# Designing an antibody Fv against head decoration protein

Target, head decoration protein: MKDYGKAENINFLASSKYVSYTYQISDEDVTANEQGRKIVKAGTPYPANDATAIGIVFTDTDVTQGPQPGAVLVDAWILEARLPVALAAAAKTSLAAKSDIKFKQNV

Starting Fv, with heavy (HC) and light (LC) chains each numbered sequentially: VH: QVQLVQSGAEVKKPGASVKVSCKASGYTYTKSATNWMRQAPGQGLEWMGWISDYNGATTYADKFQGRVTFTLDTSISTAYMELSRLRSDDTAVYYCARLNPDILVLAYWGQGTLVTVSS VL: DVVMTQSPLSLPVTLGQPASISCRSSQSLVDDDDENDLHWYLQKPGQSPQLLIYLASNRASGVPDRFSGSGSGTDFTLKISRVEAEDVGVYYCMQTLYSPATFGQGTKLEIK

Computed backbone of the complex, before any changes:
Amino acid sequence: MKDYGKAENINFLASSKYVSYTYQISDEDVTANEQGRKIVKAGTPYPANDATAIGIVFTDTDVTQGPQPGAVLVDAWILEARLPVALAAAAKTSLAAKSDIKFKQNV
Amino acid sequence: QVQLVQSGAEVKKPGASVKVSCKASGYTYTKSATNWMRQAPGQGLEWMGWISDYNGATTYADKFQGRVTFTLDTSISTAYMELSRLRSDDTAVYYCARLNPDILVLAYWGQGTLVTVSS
Amino acid sequence: DVVMTQSPLSLPVTLGQPASISCRSSQSLVDDDDENDLHWYLQKPGQSPQLLIYLASNRASGVPDRFSGSGSGTDFTLKISRVEAEDVGVYYCMQTLYSPATFGQGTKLEIK
Repeated sequence: MKDYGKAENINFLASSKYVSYTYQISDEDVTANEQGRKIVKAGTPYPANDATAIGIVFTDTDVTQGPQPGAVLVDAWILEARLPVALAAAAKTSLAAKSDIKFKQNV
Repeated sequence: QVQLVQSGAEVKKPGASVKVSCKASGYTYTKSATNWMRQAPGQGLEWMGWISDYNGATTYADKFQGRVTFTLDTSISTAYMELSRLRSDDTAVYYCARLNPDILVLAYWGQGTLVTVSS
Repeated sequence: DVVMTQSPLSLPVTLGQPASISCRSSQSLVDDDDENDLHWYLQKPGQSPQLLIYLASNRASGVPDRFSGSGSGTDFTLKISRVEAEDVGVYYCMQTLYSPATFGQGTKLEIK
């Protein structure tokens, strides 16, 4: 068993209360890391960082062997400053319209 | 142990820009934000926004949108705040602050930078 | 924006007497973990703000136990059981649940 994700990724939750659903996580446009693994990192917008976003990937999902089921947050309070990537404006607008993702003040 | 050291006082004319630095030491950068506040003479504290030292995202208070820019130089653990088109009512002490990660609240404040805008 | 209203704005106190400062928010500050995202700071003359109370009622490290915070929702109180000379300064409440983060106007505590 290999550890390709780190616990640091999940500390972007601002609250212990959340709802996640299982979605198919695509391997499209996922670049292999130094170990040859394609990891969709926890905290990335799902399915993309654009106007299609409907949630936030909850846990690192290894898609090296193709698309895999993974947990996606659809209702959560998020500390935006702690995400692995900055959310595009279109993604934030999409999350506000299509999910119950909320952003707590980053202090 | 943890210290935020800001750049020195500045005197500016209306219409100019100012750039204030905030260098962190004794503090491992984490997935966090540097917040900026200001305080006009004899007045209260006003939040200006934040920048993430992890992903570079910014949020600006509406009042400053379009006039303020936050940037980072992570190689020297320094955040910057630049305010343009200065007016006399921008005269204030400007503070940077970061959270204490054990309690997740803004506990570390820089010493403040006085910016005076006068004709 | 969440408006934070402090009362009183000026608080002259005799040494050794209690002091009480009120902070009211225009919206509830209760988060999903049932915590109140309301904090108290003291700014002593010529200094940066220092944290006193976080999440409405928790004393920050090094803060004397004569300081206490209480309240929930929209109404919060900071109390000093016996005011000392070192307590002089301006007290601010701050909310951090909603963006933008907002402060009360400040309460200036002076020894009379």

Every structure and binding effect described here was predicted by computation, not measured.

## Step 1

Relative to the starting design, changing HC Trp50 to Gln and HC Ser52 to Met gave a far poorer predicted binder. HC Trp50 had rested against target Glu80 and Ala81, and HC Ser52 had hydrogen-bonded to the Ala81 backbone. The variant had no reliable pose. This target loop may need a broad ring beside a small polar residue, though the two changes were not separated.

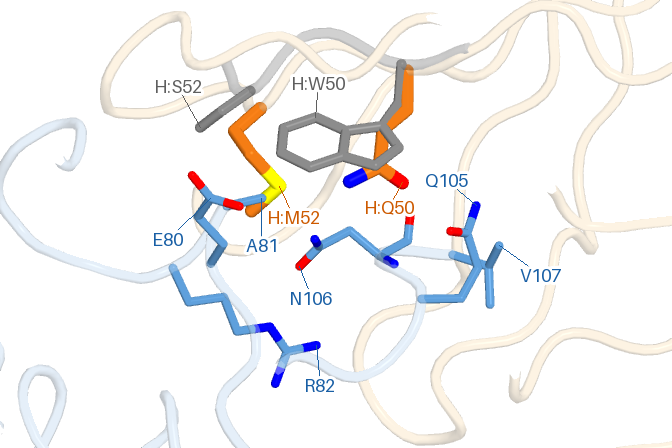
HC Trp50 to Gln and HC Ser52 to Met overlaid on the earlier pose, with old side chains gray, new ones orange and target residues, including Glu80 and Ala81, blue. In every panel, a dashed line is a polar contact in that particular model; the discussion ignores those that don't recur across predictions.

## Step 2

With LC Ser99 and LC Ala101 both changed to Asn, the starting design was predicted to remain much the better binder. LC Ala101 had sat against target Gln105, which LC Ser99 only grazed. The variant could not be placed with confidence, perhaps because two larger amides crowded this spot.

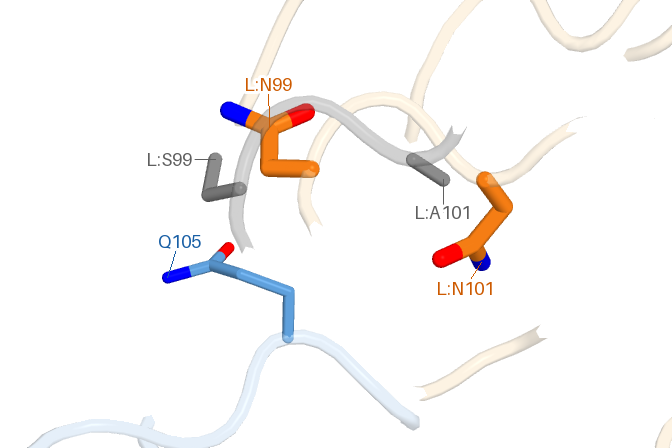
LC Ala101 to Asn and LC Ser99 to Asn beside target Gln105.

## Step 3

This variant carried HC Ser32 to Ile, LC Asp33 to Ile and LC Tyr98 to Phe; its predicted affinity fell below that of the start. LC Asp33 had hydrogen-bonded to target Ser15 and Ser16, whereas isoleucine, with no polar group, simply lay against Ser15 and Lys17. The other two new residues made only marginal contact, so the lost hydrogen bonds were a plausible cause.

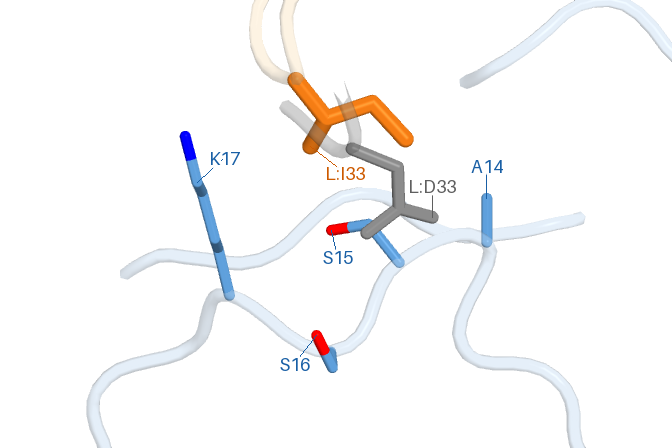
LC Asp33 to Ile with target Ser15, Ser16 and Lys17.

## Step 4

For LC Asp32 to Tyr with LC Ala101 to Tyr, the computed effect on binding was strongly unfavorable. LC Asp32 had hydrogen-bonded to target Trp77 and, through its own backbone, to Lys17. No dependable pose emerged. Either ring may have been too bulky for its site, and the starting design was kept.

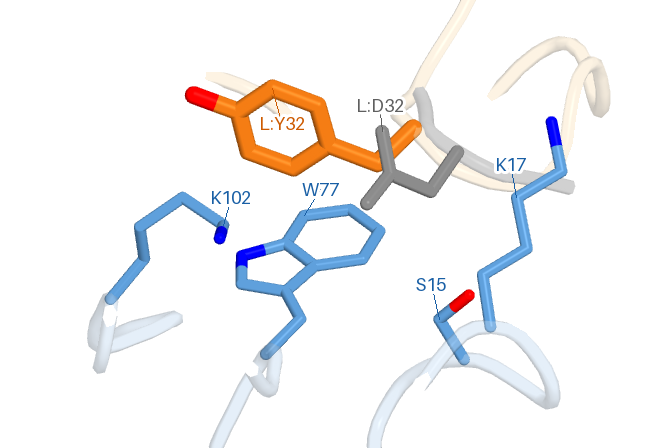
LC Asp32 to Tyr near target Ser15, Lys17 and Trp77.

## Step 5

In the variant with HC Ser32 to Arg, LC Asp32 to Leu and LC Leu97 to Phe, predicted recognition of the target was poorer than at the start. HC Arg32 put a positive charge next to target Arg82, where repulsion was likely. LC Leu32 still touched target Trp77 but lost the hydrogen bond to it. LC Phe97 preserved the contacts with target Trp77 and Lys104 and added a backbone hydrogen bond with Gln105, apparently too little to compensate.

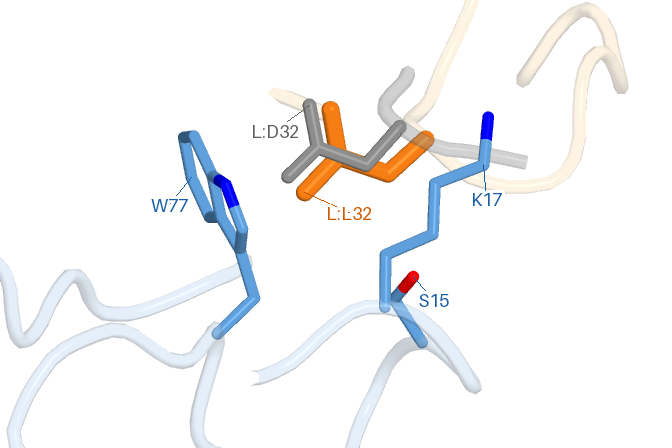
LC Asp32 to Leu among target Ser15, Lys17 and Trp77.

## Step 6

Compared with the start, HC Lys31 to Tyr and LC Asp31 to Phe made the Fv a better predicted binder. LC Asp31 had formed a salt bridge with target Lys104. The phenylalanine instead nestled among Ala14, Ser15, Trp77 and Lys104, suggesting that covering this patch with a ring was worth more than the charge pair. Next door, LC Asp32 exchanged its earlier hydrogen bonds for one to target Ser15 and a salt bridge with Lys17.

HC Tyr31 only brushed target Arg82, although a contribution could not be excluded. Both changes were carried forward into the best design so far.

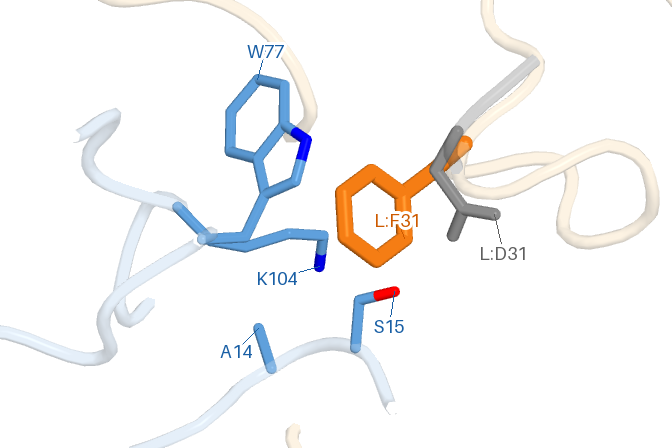
LC Asp31 to Phe with target Ala14, Ser15, Trp77 and Lys104.

## Step 7

Adopting HC Tyr31 to Asp, LC Phe31 to Thr and LC Asp33 to Asn would have left predicted binding far below that of the best design so far. LC Thr31 made no lasting contact where the ring had been. LC Asn33 hydrogen-bonded to target Ser16 but gave up the aspartate's salt bridge with Lys17, and LC Asp32 and LC Glu35 lost their salt bridges too. Losing the ring and the charge pairs together probably explained the drop.

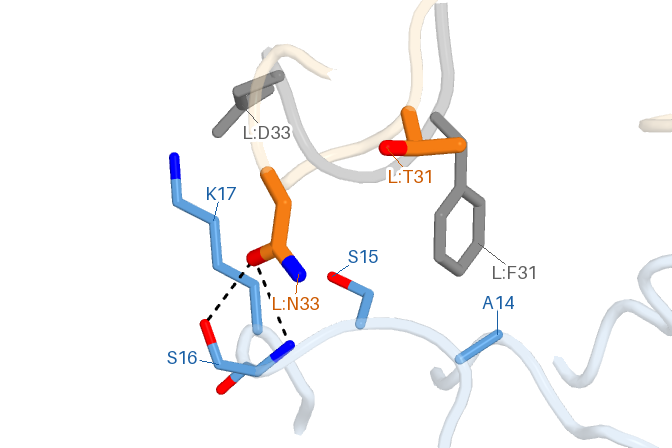
LC Asp33 to Asn and LC Phe31 to Thr near target Ala14 through Lys17, with the old binder laid onto the new pose.

## Step 8

The changes were HC Tyr31 to Arg, HC Ala57 to Asp and LC Asp32 to Ile; computed affinity dropped sharply from the best design so far. Without a trustworthy pose, only the old contacts offered clues. The changes would have put a like charge near target Arg82, set an acid against nonpolar Ala86 and removed a salt bridge with Lys17.

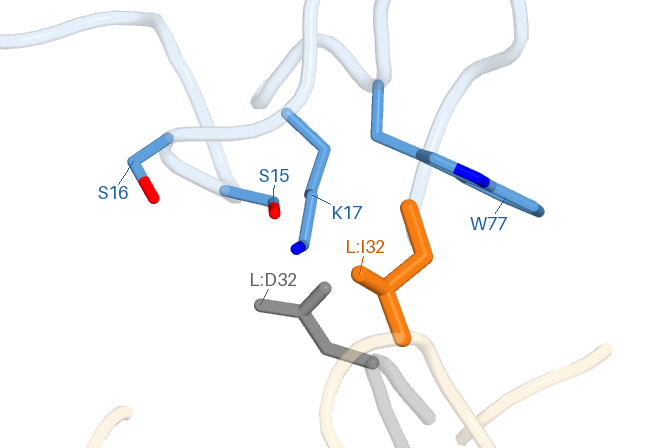
LC Asp32 to Ile beside target Ser15, Lys17 and Trp77.

## Step 9

HC Pro101 to Tyr with LC Asp34 to Gly was roughly neutral for predicted binding, and the best design so far stayed unchanged. The proline had skimmed target Arg82, while the tyrosine leaned on it and added a hydrogen bond through its backbone. LC position 34 had no stable contact either way.

Losses elsewhere may have offset the gain. HC Asn35 no longer hydrogen-bonded to target Asn106, and the salt bridges from LC Asp33 to target Lys17 and from LC Glu35 to target Lys104 disappeared.

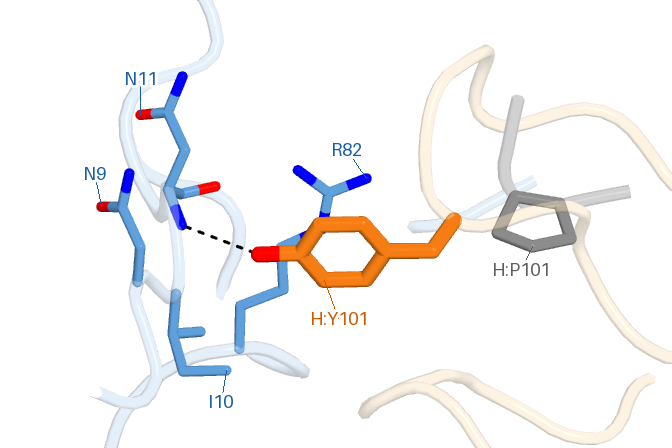
HC Pro101 to Tyr with target Ile10, Asn11 and Arg82.

## Step 10

In the variant with HC Tyr31 to Ile and LC Glu35 to Arg, modelled recognition was poorer than in the best design so far. HC Ile31 gained contact with target Ile10 and lay against Arg82. LC Arg35 reached the backbone of target Ala14, but the charge reversal removed a salt bridge with Lys104. LC Asp32 also lost its bridge to target Lys17, and HC Tyr54 and HC Asn55 lost some packing. Together these losses seemed to outweigh the new contacts.

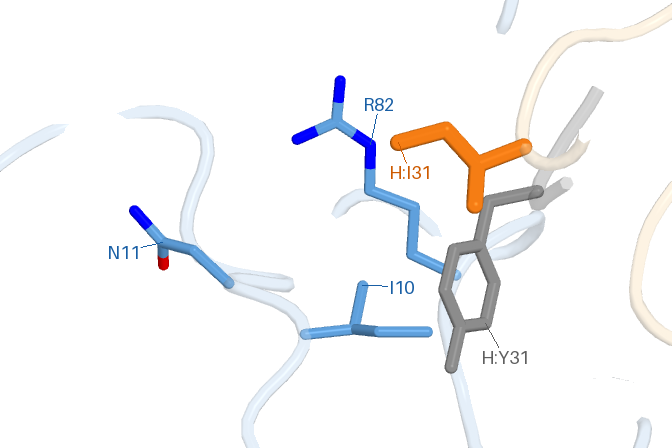
HC Tyr31 to Ile near target Ile10, Asn11 and Arg82.

## Step 11

Relative to the best design so far, HC Thr28 to Ser and LC Asp34 to Gly gave a roughly equivalent predicted binder and were not kept. Neither position steadily engaged the target, and HC Trp47 picked up contact with target Gln105. The three polar contacts lost in step 9 vanished again, which pointed to the shared glycine as the cause and suggested that they were not essential.

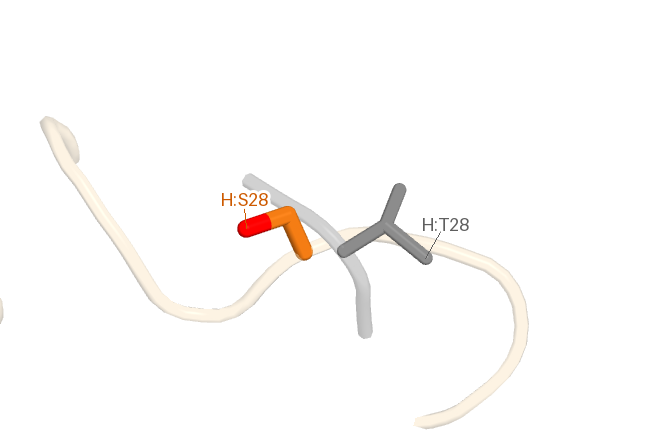
HC Thr28 to Ser, with no target residue near enough to draw.

## Step 12

Had HC Trp50 to Leu and LC Thr96 to Gln gone ahead, binding was expected to be much weaker than in the best design so far. HC Trp50 had spanned target Glu80, Ala81 and Asn106, and LC Thr96 had touched Val107. As in step 1, a variant lacking the tryptophan had no convincing pose. Leucine may have covered too little surface, or the longer glutamine may have fitted poorly.

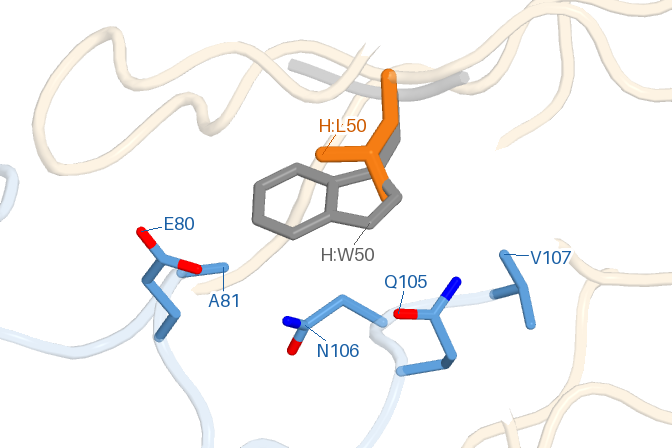
HC Trp50 to Leu overlaid on the earlier pose, near target Glu80, Ala81 and Asn106.

## Step 13

This variant combined HC Ser52 to His with HC Leu104 to Asp; predicted affinity was far below that of the best design so far. Its placement was uncertain. Histidine may have been too large where serine had bonded to the backbone of target Ala81, and aspartate would have put a charge where leucine had made a hydrophobic contact with target Leu79.

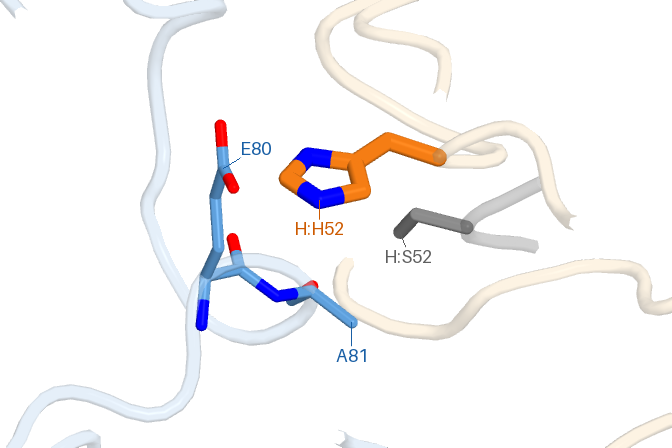
HC Ser52 to His beside target Glu80 and Ala81.

## Step 14

For HC Ser52 to Val with LC Asp32 to Leu, the modelled effect on binding was highly unfavorable against the best design so far. No reliable pose was found. Both changes kept a similar size but removed polar groups: the hydroxyl bonded to target Ala81 and the carboxylate paired with target Ser15 and Lys17. Polarity therefore seemed to matter at one or both sites.

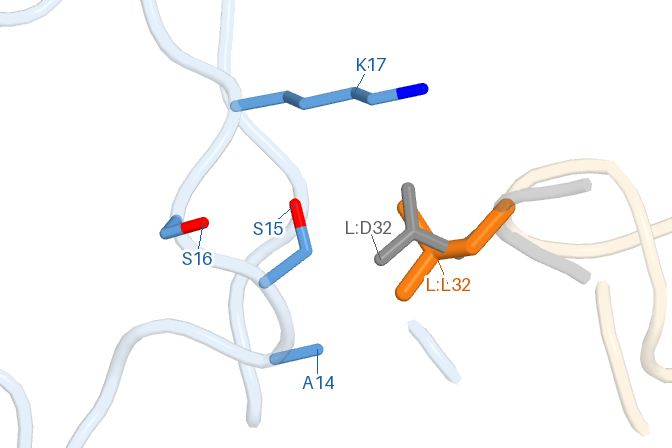
LC Asp32 to Leu with target Ser15, Ser16 and Lys17.

## Step 15

In the variant with LC Asp33 to Val and LC Thr96 to Tyr, predicted recognition was far poorer than in the best design so far. LC Val33 touched target Lys17 without the former salt bridge. LC Tyr96 spread across target Gln105, Asn106 and Val107 and hydrogen-bonded to the Asn106 backbone. However, HC Asn35 lost its own bond to that backbone, and HC Trp47 lost contact with target Val107. The ring may have pushed the target's tail away from the HC.

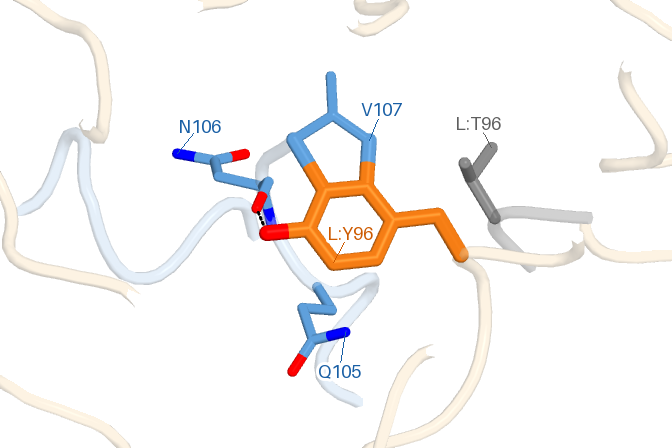
LC Thr96 to Tyr with target Gln105, Asn106 and Val107.

## Step 16

Against the best design so far, HC Tyr31 to Phe, LC Phe31 to Tyr and LC Asp37 to Thr produced a poorer predicted binder. HC Phe31 lay against target Arg82, while LC Tyr31 kept most of the earlier ring's contacts and hydrogen-bonded to the backbone of target Ala14. LC Thr37 could not replace the aspartate's salt bridge with target Lys104, and the bridges from LC Asp32, LC Asp33 and LC Glu35 also disappeared. Reduced charge pairing was a likely cost.

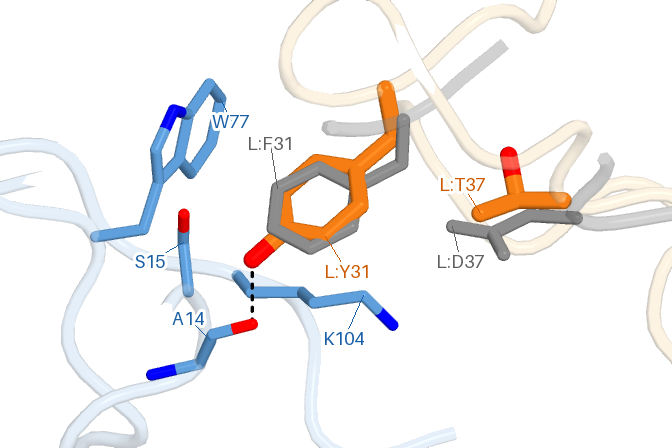
LC Phe31 to Tyr and LC Asp37 to Thr near target Ala14, Trp77 and Lys104.

## Step 17

With HC Thr58 to Arg, HC Pro101 to Tyr and HC Val105 to Ala, the best design so far was predicted to be outperformed by a wide margin. HC Tyr101 settled against target Leu79 and Arg82 and hydrogen-bonded to Asn106, and the backbone of HC Tyr31 gained a hydrogen bond to target Arg82. Neither HC Arg58 nor HC Ala105 made a persistent contact.

The same tyrosine had been part of a neutral pair in step 9, so context seemed important. The smaller HC Ala105 may have made room for it, or keeping LC Asp34 may have helped. The contacts did not explain any role for HC Arg58. All three changes were carried forward.

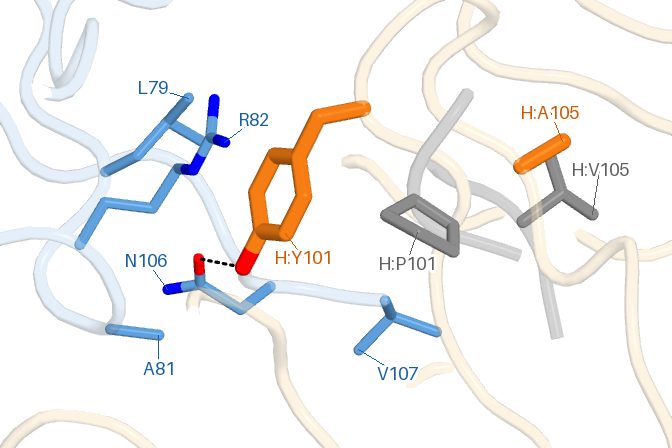
HC Pro101 to Tyr and HC Val105 to Ala with target Leu79, Arg82, Asn106 and Val107.

## Step 18

The changes were HC Ala33 to Pro, HC Asn35 to Met and LC Asp32 to Asn; predicted affinity fell steeply from the best design so far. HC Pro33 gained packing against target Ala81 and Val107, but HC Met35 lost the hydrogen bond to Asn106 and hardly reached Val107. LC Asn32 kept a hydrogen bond to target Ser15 but let go of Lys17. HC Tyr31, HC Trp47 and HC Tyr101 each lost a contact as well, suggesting a wider disturbance of the fit.

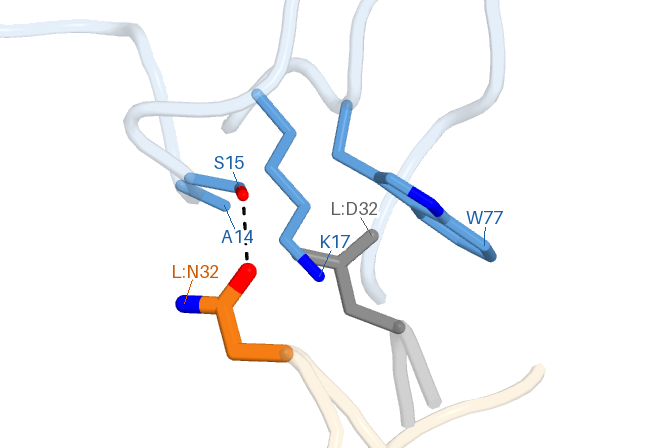
LC Asp32 to Asn near target Ser15, Lys17 and Trp77.

## Final design

The best design overall came from step 17 and was predicted to bind far better than the start. It carried HC Lys31 to Tyr, HC Thr58 to Arg, HC Pro101 to Tyr, HC Val105 to Ala and LC Asp31 to Phe.

Final sequence: VH: QVQLVQSGAEVKKPGASVKVSCKASGYTYTYSATNWMRQAPGQGLEWMGWISDYNGARTYADKFQGRVTFTLDTSISTAYMELSRLRSDDTAVYYCARLNYDILALAYWGQGTLVTVSS VL: DVVMTQSPLSLPVTLGQPASISCRSSQSLVFDDDENDLHWYLQKPGQSPQLLIYLASNRASGVPDRFSGSGSGTDFTLKISRVEAEDVGVYYCMQTLYSPATFGQGTKLEIK

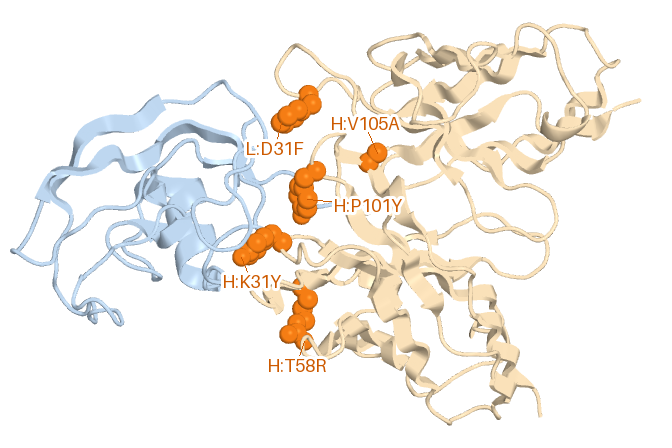
The whole final complex, with the target pale blue, the binder pale orange and side chains that differ from the start as orange spheres.

## What the target wants from a binder

No change was tested alone, so preferences at single positions are inferences. The predictions favored aromatic rings at two patches: LC Phe31 against target Ala14, Ser15, Trp77 and Lys104, and HC Tyr101 against target Leu79 and Arg82. The latter paid off only in the company of HC Arg58 and HC Ala105.

Along the target loop from Glu80 to Ala86, they favored keeping the large HC Trp50 and the small, hydrogen-bonding HC Ser52. HC Tyr54 added packing there, while HC Asn55 and the backbone of HC Tyr31 added hydrogen bonds. The target's terminal Val107 was enclosed by HC Asn35, HC Trp47, HC Leu99, HC Leu106 and the compact LC Thr96 and LC Ala101. Near target Lys17 and Lys104, the predictions favored acids, particularly LC Asp32 and LC Asp37.

They disfavored variants that replaced HC Trp50 or HC Ser52, enlarged LC Thr96 or LC Ala101, or removed the ring at LC position 31. Variants that placed arginine beside target Arg82 or removed the acid at LC position 32, 33, 35 or 37 also had weaker predicted binding, even when they gained other contacts.